# Substitutions in a minibinder against 7-methyl-GTP pyrophosphatase

The target is 7-methyl-GTP pyrophosphatase from Planctomycetia.

Target sequence: MDLILASTSPYRRELLSRLRLPFHCLPPGVDEDAMHRLGLPPAELAGRLAEAKADAIARHHPGAVVIGSDQLVAFDGRVLGKPGSPDRAVEQLLTLSGREHELITALAVRLGDRLIRHTEVARLRFRPLSRPELERYVAADLPIDCAGSYKLESLGIALFDRIDCPDHTAIVGLPLIALTTILRDLGVSVP

Starting binder sequence: GEYVKGTEIIYPSDITEEQVKKAIEVFKEYEDIPGLTYINFFFEGEQLAIDYDAKNKIAYLRKQ

Predicted complex (target, then binder):
């Protein structure tokens, strides 16, 4: 039974490798921008994106277990995008400074006509941070391709005074606790 | 490096000849799949990875 990760994310493939199962990665080819334009609530959007990625690969690989995932930063009920530049990253971080936001990580696993979904919600609370502090952070980490303008796996951890999440791997990009449960339910030996 | 259908297999010095032979077998199984970017596999209990750059026809074999 083949295990396929429908993702181009190096973080997700590194996470999946921790389960010590053979697998390979294929790009899902989903038009994510079109789905973002639907105006769905953040958790629903993340779930549909994860499912679309799994489905895009599964329809060409009968008998494979296909994993799709998506991650969104949500603030005040809205999805935050990537800042695209250092100045915009600083402005996004100023908006989040001293406040709480959600990191929503959705997981979809497909085997034939079976589909199992899971959504993990992390709550992250920023320290009250000044513009000079955030400018130093952005110069050091250059998080311009990261929604929310931070990299938790790097210096970004220093921006927070609280992270509340039952599964820290979800924050990185793939909820391994839930994924392990799903794979076991599908008959995959993990461990 | 070793070659599979015009793709060069590149690896650091900590990869053994036996691991390269296994990686060649694994890569041959998957390299025709459109869009392939990454293979994770096992040989004699060790976890190995192939990062595949299909555009440049290079496969980077490494220990995971």

Every structure here is computed, and every binding outcome is inferred from those structures rather than measured.

## 1. Y38L

The modeled complex suggests that Y38L greatly loosens binding relative to the starting design. Y38, in the binder's third strand, lies against target R13, F23 and C25 and makes a backbone hydrogen bond with C25. With leucine, the binder finds no reliable placement. Leucine is hydrophobic, but it probably cannot replace the broad face of the aromatic ring. The starting design remains the current lead.

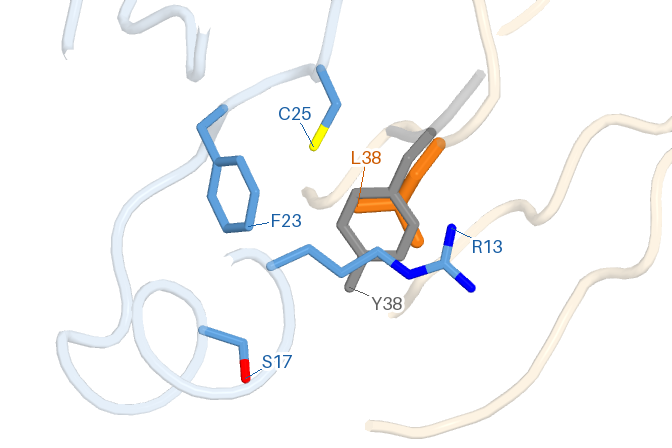
Y38L beside target R13, S17, F23 and C25, with the old side chain gray, the new one orange and target residues blue. The close-ups each come from a single predicted structure, whose polar contacts are dashed; the text counts only contacts that most of the models share.

## 2. I33P

Introducing I33P is predicted to lower binding. Proline rests on target L26, as isoleucine does in this binder loop, and binder I39 gains contact with target H24. However, the backbone hydrogen bond between binder T37 and target C25 disappears. Proline may constrain the loop enough to disturb the adjoining strand pairing. I33 is retained.

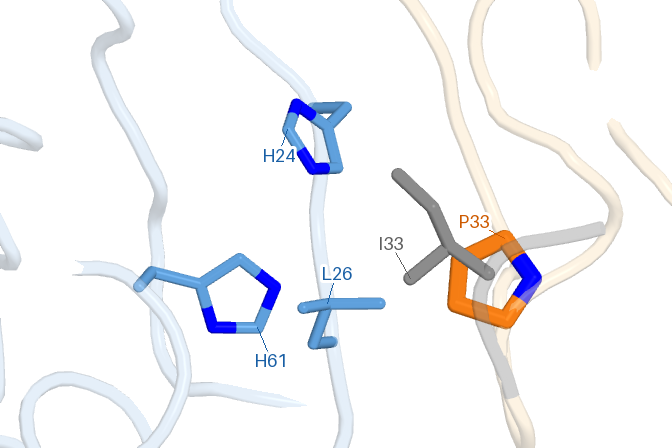
I33P near target H24, L26 and H61.

## 3. G35A

At first look, G35A seems to hurt predicted binding. The binder's loop glycine only grazes target C25, L26 and P27, while alanine settles against P27. This added contact brings no net benefit, perhaps because the loop needs backbone angles that glycine adopts more easily. The current lead keeps G35.

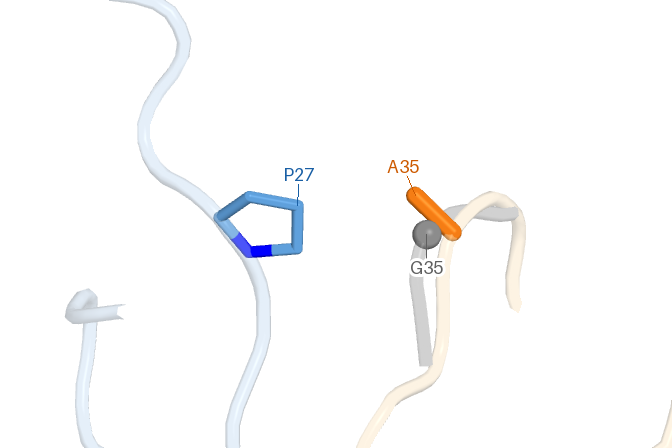
G35A next to target P27.

## 4. L36N

Taken alone, the L36N mutant is predicted to bind far less tightly than the current lead. L36, just before the binder's third strand, covers target H24 and L26. With asparagine, the model yields no dependable arrangement of the complex. A polar amide is probably a poor partner for this largely nonpolar patch, and leucine stays.

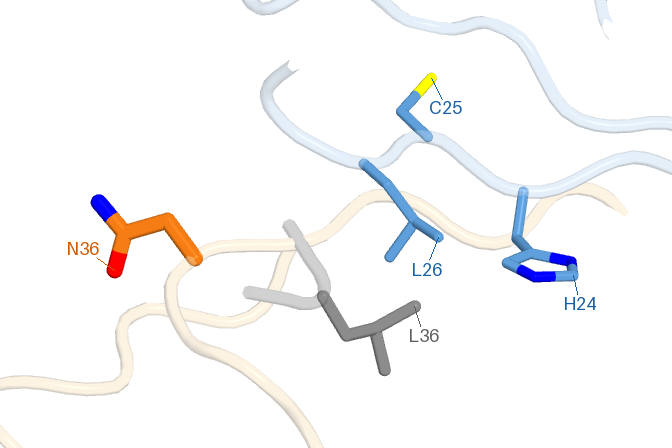
L36N, overlaid on the earlier design's pose, with target H24, C25 and L26.

## 5. F42R

Modeling suggests that F42R sharply weakens binding. F42, farther along the binder's third strand, sits against target R20, L21 and P22. The arginine mutant has no well-defined position on the target. Losing the phenyl ring likely removes a close fit, and a positive charge beside R20 may add to the cost. The substitution is dropped.

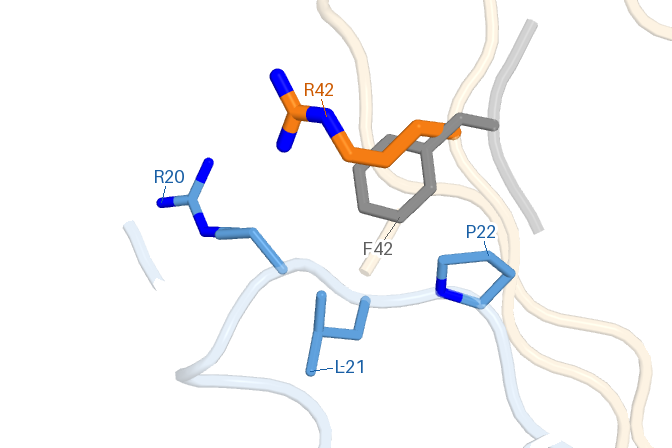
F42R facing target R20, L21 and P22.

## 6. F42W

Introducing F42W is expected to lower binding substantially. Tryptophan is aromatic too, yet the mutant cannot be placed with confidence. The site formed by target R20, L21 and P22 appears to be selective for size and shape, and the larger indole may not fit. F42 is kept.

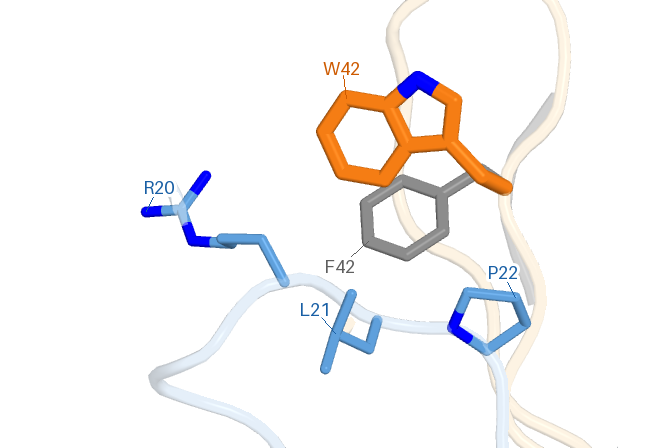
F42W alongside target R20, L21 and P22.

## 7. T16S

On a first reading, T16S seems to help predicted binding greatly. Neither threonine nor serine in this binder loop makes a lasting contact with the target. The substitution keeps the hydroxyl and removes a methyl group, which could affect the binder's own conformation, but the contacts do not explain the gain. This mutant becomes the current lead.

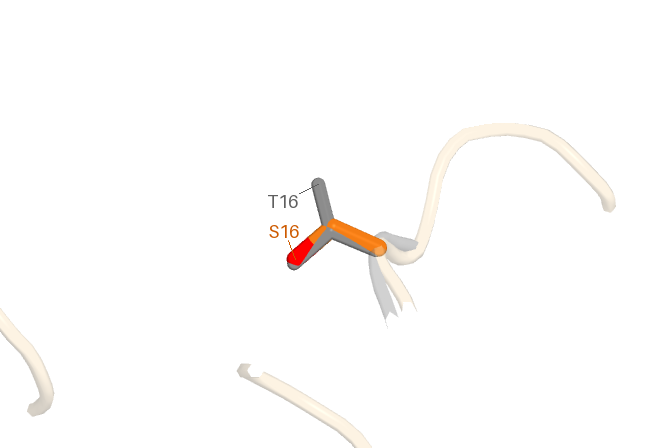
T16S, with no target residue close enough to show.

## 8. T7V

On its own, the T7V mutant is expected to hold the target far less tightly than the current lead does. Position 7, in the binder's second strand, has no persistent target contact before or after. Valine resembles threonine in shape but lacks its hydroxyl, so any cause may lie within the binder. T7 stays.

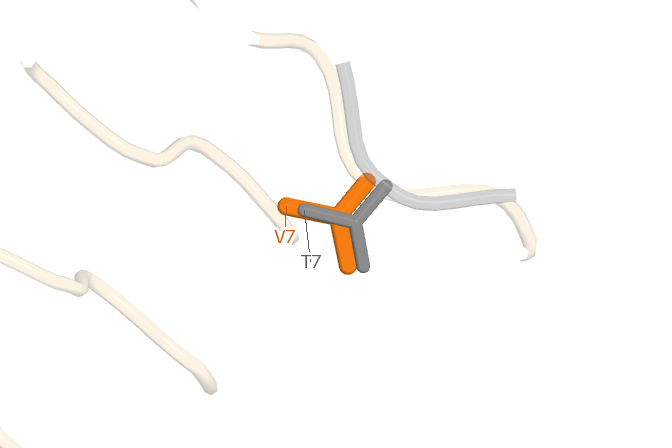
T7V, with no target residues in range.

## 9. P34L

The modeled complex suggests that P34L loosens binding considerably. Proline and leucine alike only brush target L26, so direct contact does not account for the loss. Proline may instead shape the binder loop that presents I33 and L36 to the target. The current lead is unchanged.

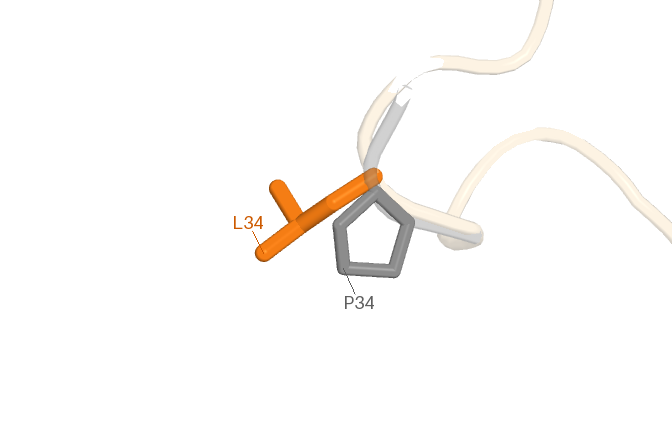
P34L, with no target residue near enough to draw.

## 10. F42L

Introducing F42L is predicted to lower binding steeply. Where phenylalanine fits against target R20, L21 and P22, leucine merely skims R20 and P22. The backbone of binder G45 also loses its hydrogen bond to R20. Binder Y30 gains a hydrogen bond to target D2, and binder Q47 leans on target S17, but these do not compensate. Hydrophobicity alone seems insufficient here, and F42 remains.

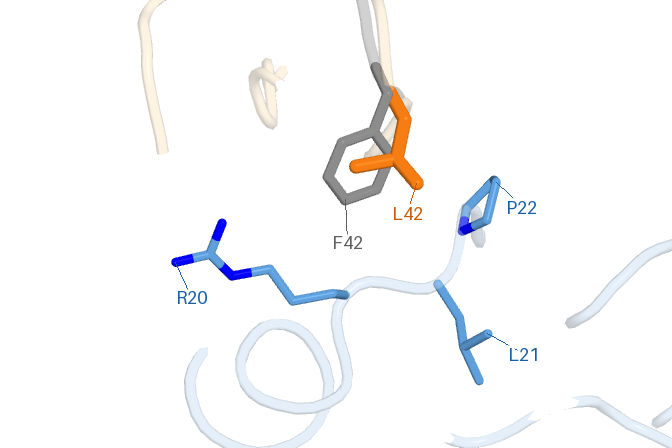
F42L opposite target R20, L21 and P22.

## 11. Y38E

At first sight, Y38E seems very harmful to predicted binding. Glutamate could in principle pair with target R13, but no credible bound arrangement emerges. It removes the ring that covers R13, F23 and C25 and brings a charge toward nonpolar side chains, both plausible costs. Tyrosine is retained.

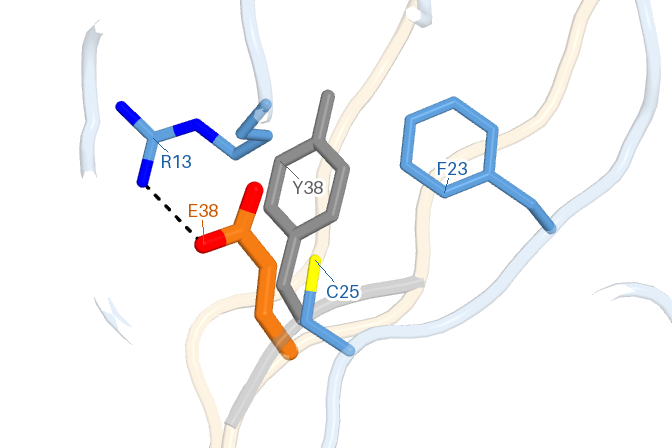
Y38E near target R13, F23 and C25.

## 12. E31I

Taken alone, the E31I mutant is predicted to bind more tightly than the current lead. Position 31 lies in the loop after the binder's first helix, and neither side chain touches the target consistently. Exchanging a charge for a branched hydrocarbon might alter the loop, though the contacts offer no explanation. E31I joins T16S in the current lead.

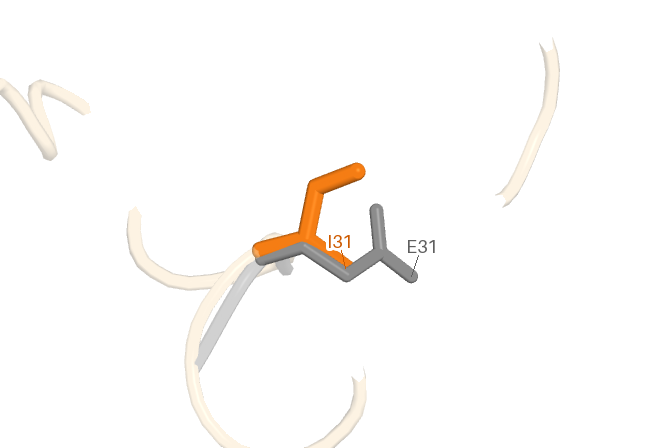
E31I, with no target residue close enough to appear.

## 13. I39L

The modeled complex suggests that I39L tightens binding. In the binder's third strand, isoleucine makes only glancing contact with target F23 and H24, whereas leucine lies against H24. Neighboring binder N40 gains hydrogen bonds to the backbone of target L21 and F23, along with contact with P22. Moving the side-chain branch away from the backbone may let the strand seat more closely. I39L is carried forward.

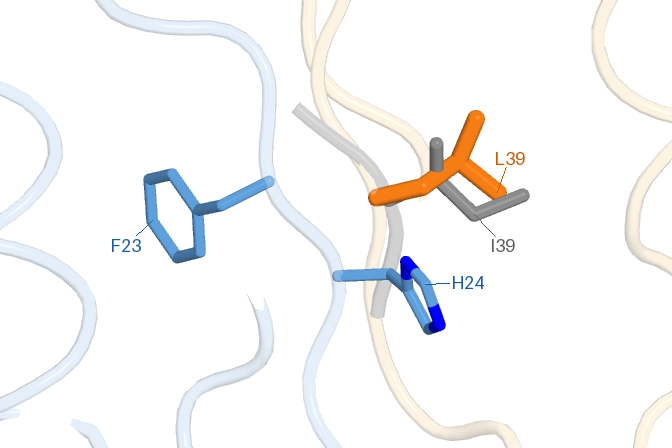
I39L beside target F23 and H24.

## 14. P34A

Introducing P34A is expected to lower binding markedly. Alanine, like proline, scarcely reaches target L26. Since both a small and a large replacement fare poorly, the likelier cause is the loss of proline's backbone constraint on the binder loop. P34 stays in the current lead.

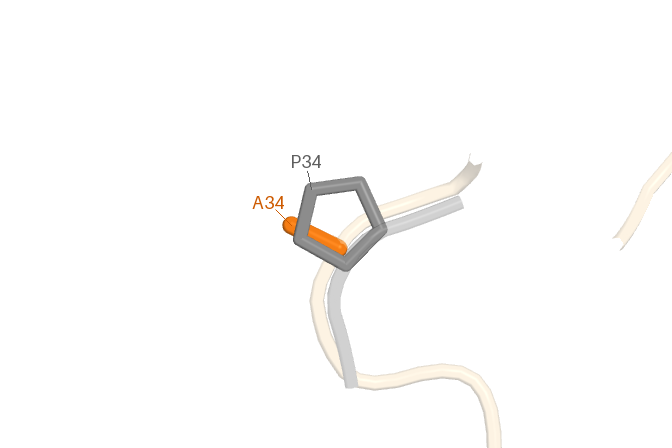
P34A, with no target residues within drawing range.

## 15. N40G

At a glance, N40G seems to hurt predicted binding badly. The side chain of binder N40 hydrogen-bonds to the backbone of target L21 and F23 and nestles against P22 and F23. Glycine preserves only the main-chain pairing with F23, although binder Y30 picks up a hydrogen bond to target D2. The amide apparently helps fasten the strand, and glycine may also make it too flexible. N40 is kept.

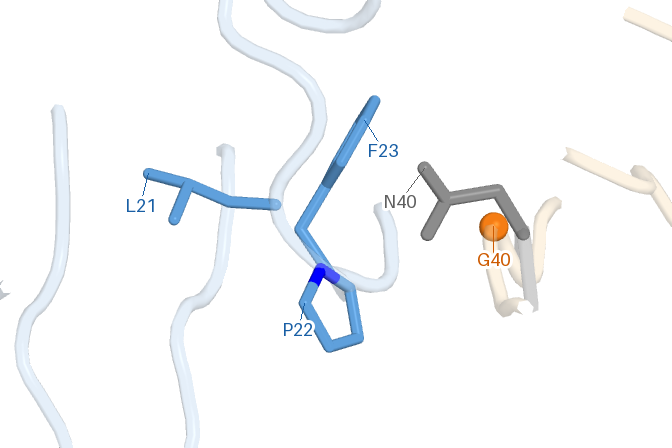
N40G with target L21, P22 and F23.

## 16. Y38M

By itself, Y38M is predicted to leave binding far weaker than in the current lead. Methionine keeps the contacts with target F23 and C25, including the backbone hydrogen bond, but loses R13. Binder N40 also gives up its contact with P22 and its side-chain bond to F23. New hydrogen bonds from binder Y30 and Q64 to target D2 and S17, respectively, do not offset this. Every replacement tried points to a need for tyrosine's broad side chain, which stays.

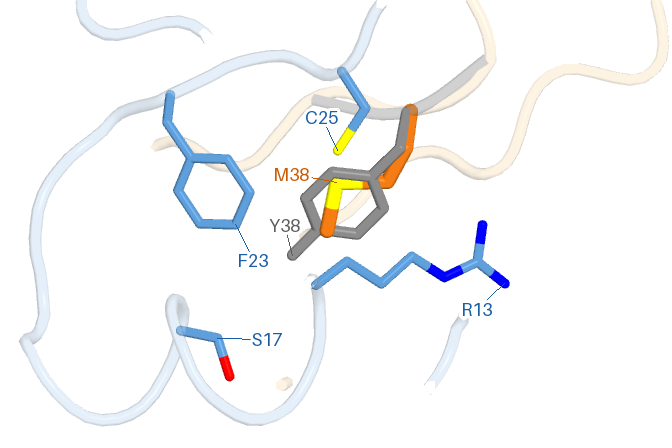
Y38M among target R13, S17, F23 and C25.

## 17. Y30T

Modeling suggests that Y30T greatly loosens binding. Y30 extends from the binder's first helix to rest on target H24, while threonine holds no stable contact with the target. The shorter side chain probably cannot span the gap. The current lead keeps Y30.

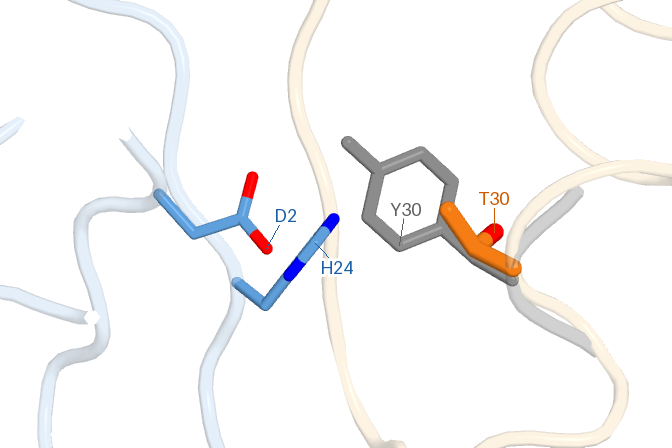
Y30T near target D2 and H24.

## 18. F42Q

Introducing F42Q is predicted to lower binding sharply. Glutamine only grazes target R20 and loses the ring's contacts with L21 and P22. Binder Q47 comes to rest on R20 and binder Y30 bonds to target D2, without making up the difference. Charged, polar, aliphatic and larger aromatic replacements all fall short, suggesting a specific fit for phenylalanine, which is retained.

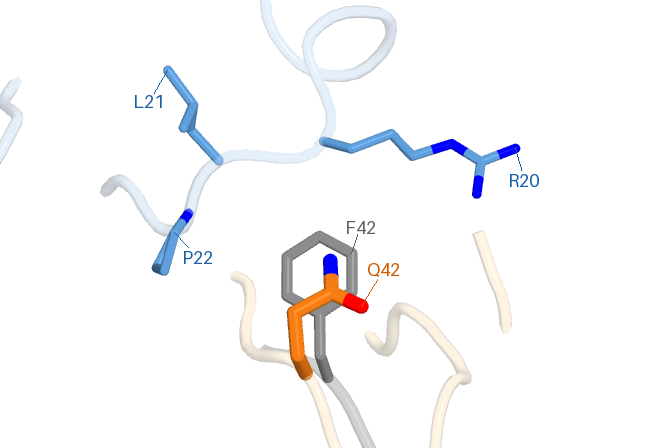
F42Q next to target R20, L21 and P22.

## The final design and what the target favors

The best design is T16S/E31I/I39L. It has a confidently modeled interface and is predicted to bind far better than the starting design.

Final binder sequence: GEYVKGTEIIYPSDISEEQVKKAIEVFKEYIDIPGLTYLNFFFEGEQLAIDYDAKNKIAYLRKQ

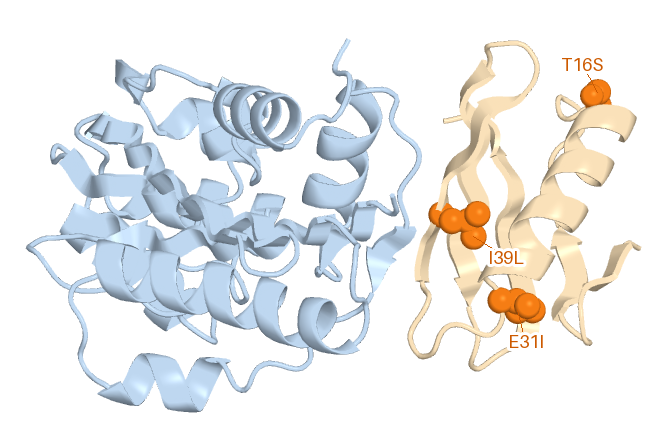
The whole final complex, with the target pale blue, the binder pale orange and the side chains that differ from the start as orange spheres.

The predictions favor a binder strand paired with the target backbone at F23 and C25, through binder T37, Y38 and N40. Along that strand they favor tyrosine at 38 to cover target R13, F23 and C25, leucine at 39 against H24, an asparagine amide at 40 for the target backbone, and phenylalanine at 42 against R20, L21 and P22. Beside it, binder Y30 supplies a long aromatic side chain for target H24, while nonpolar I33 and L36 cover H24 and L26.

Polar contacts complete the modeled interface, though no mutant tests them directly. Binder D51 and R62 form salt bridges with target R13 and E14, respectively, and binder G45, Q47 and Q64 hydrogen-bond to target R20, S17 and E14 in that order. Outside the interface, the predictions favor S16, I31 and T7 in the binder, for reasons the contacts do not reveal.

They disfavor replacing the binder's aromatic residues at 30, 38 and 42, even with a larger ring at 42, making position 36 polar, or removing the side chain at 40. They also weigh against adding proline at 33 or replacing P34 or G35, where loop shape appears to matter more than an extra contact.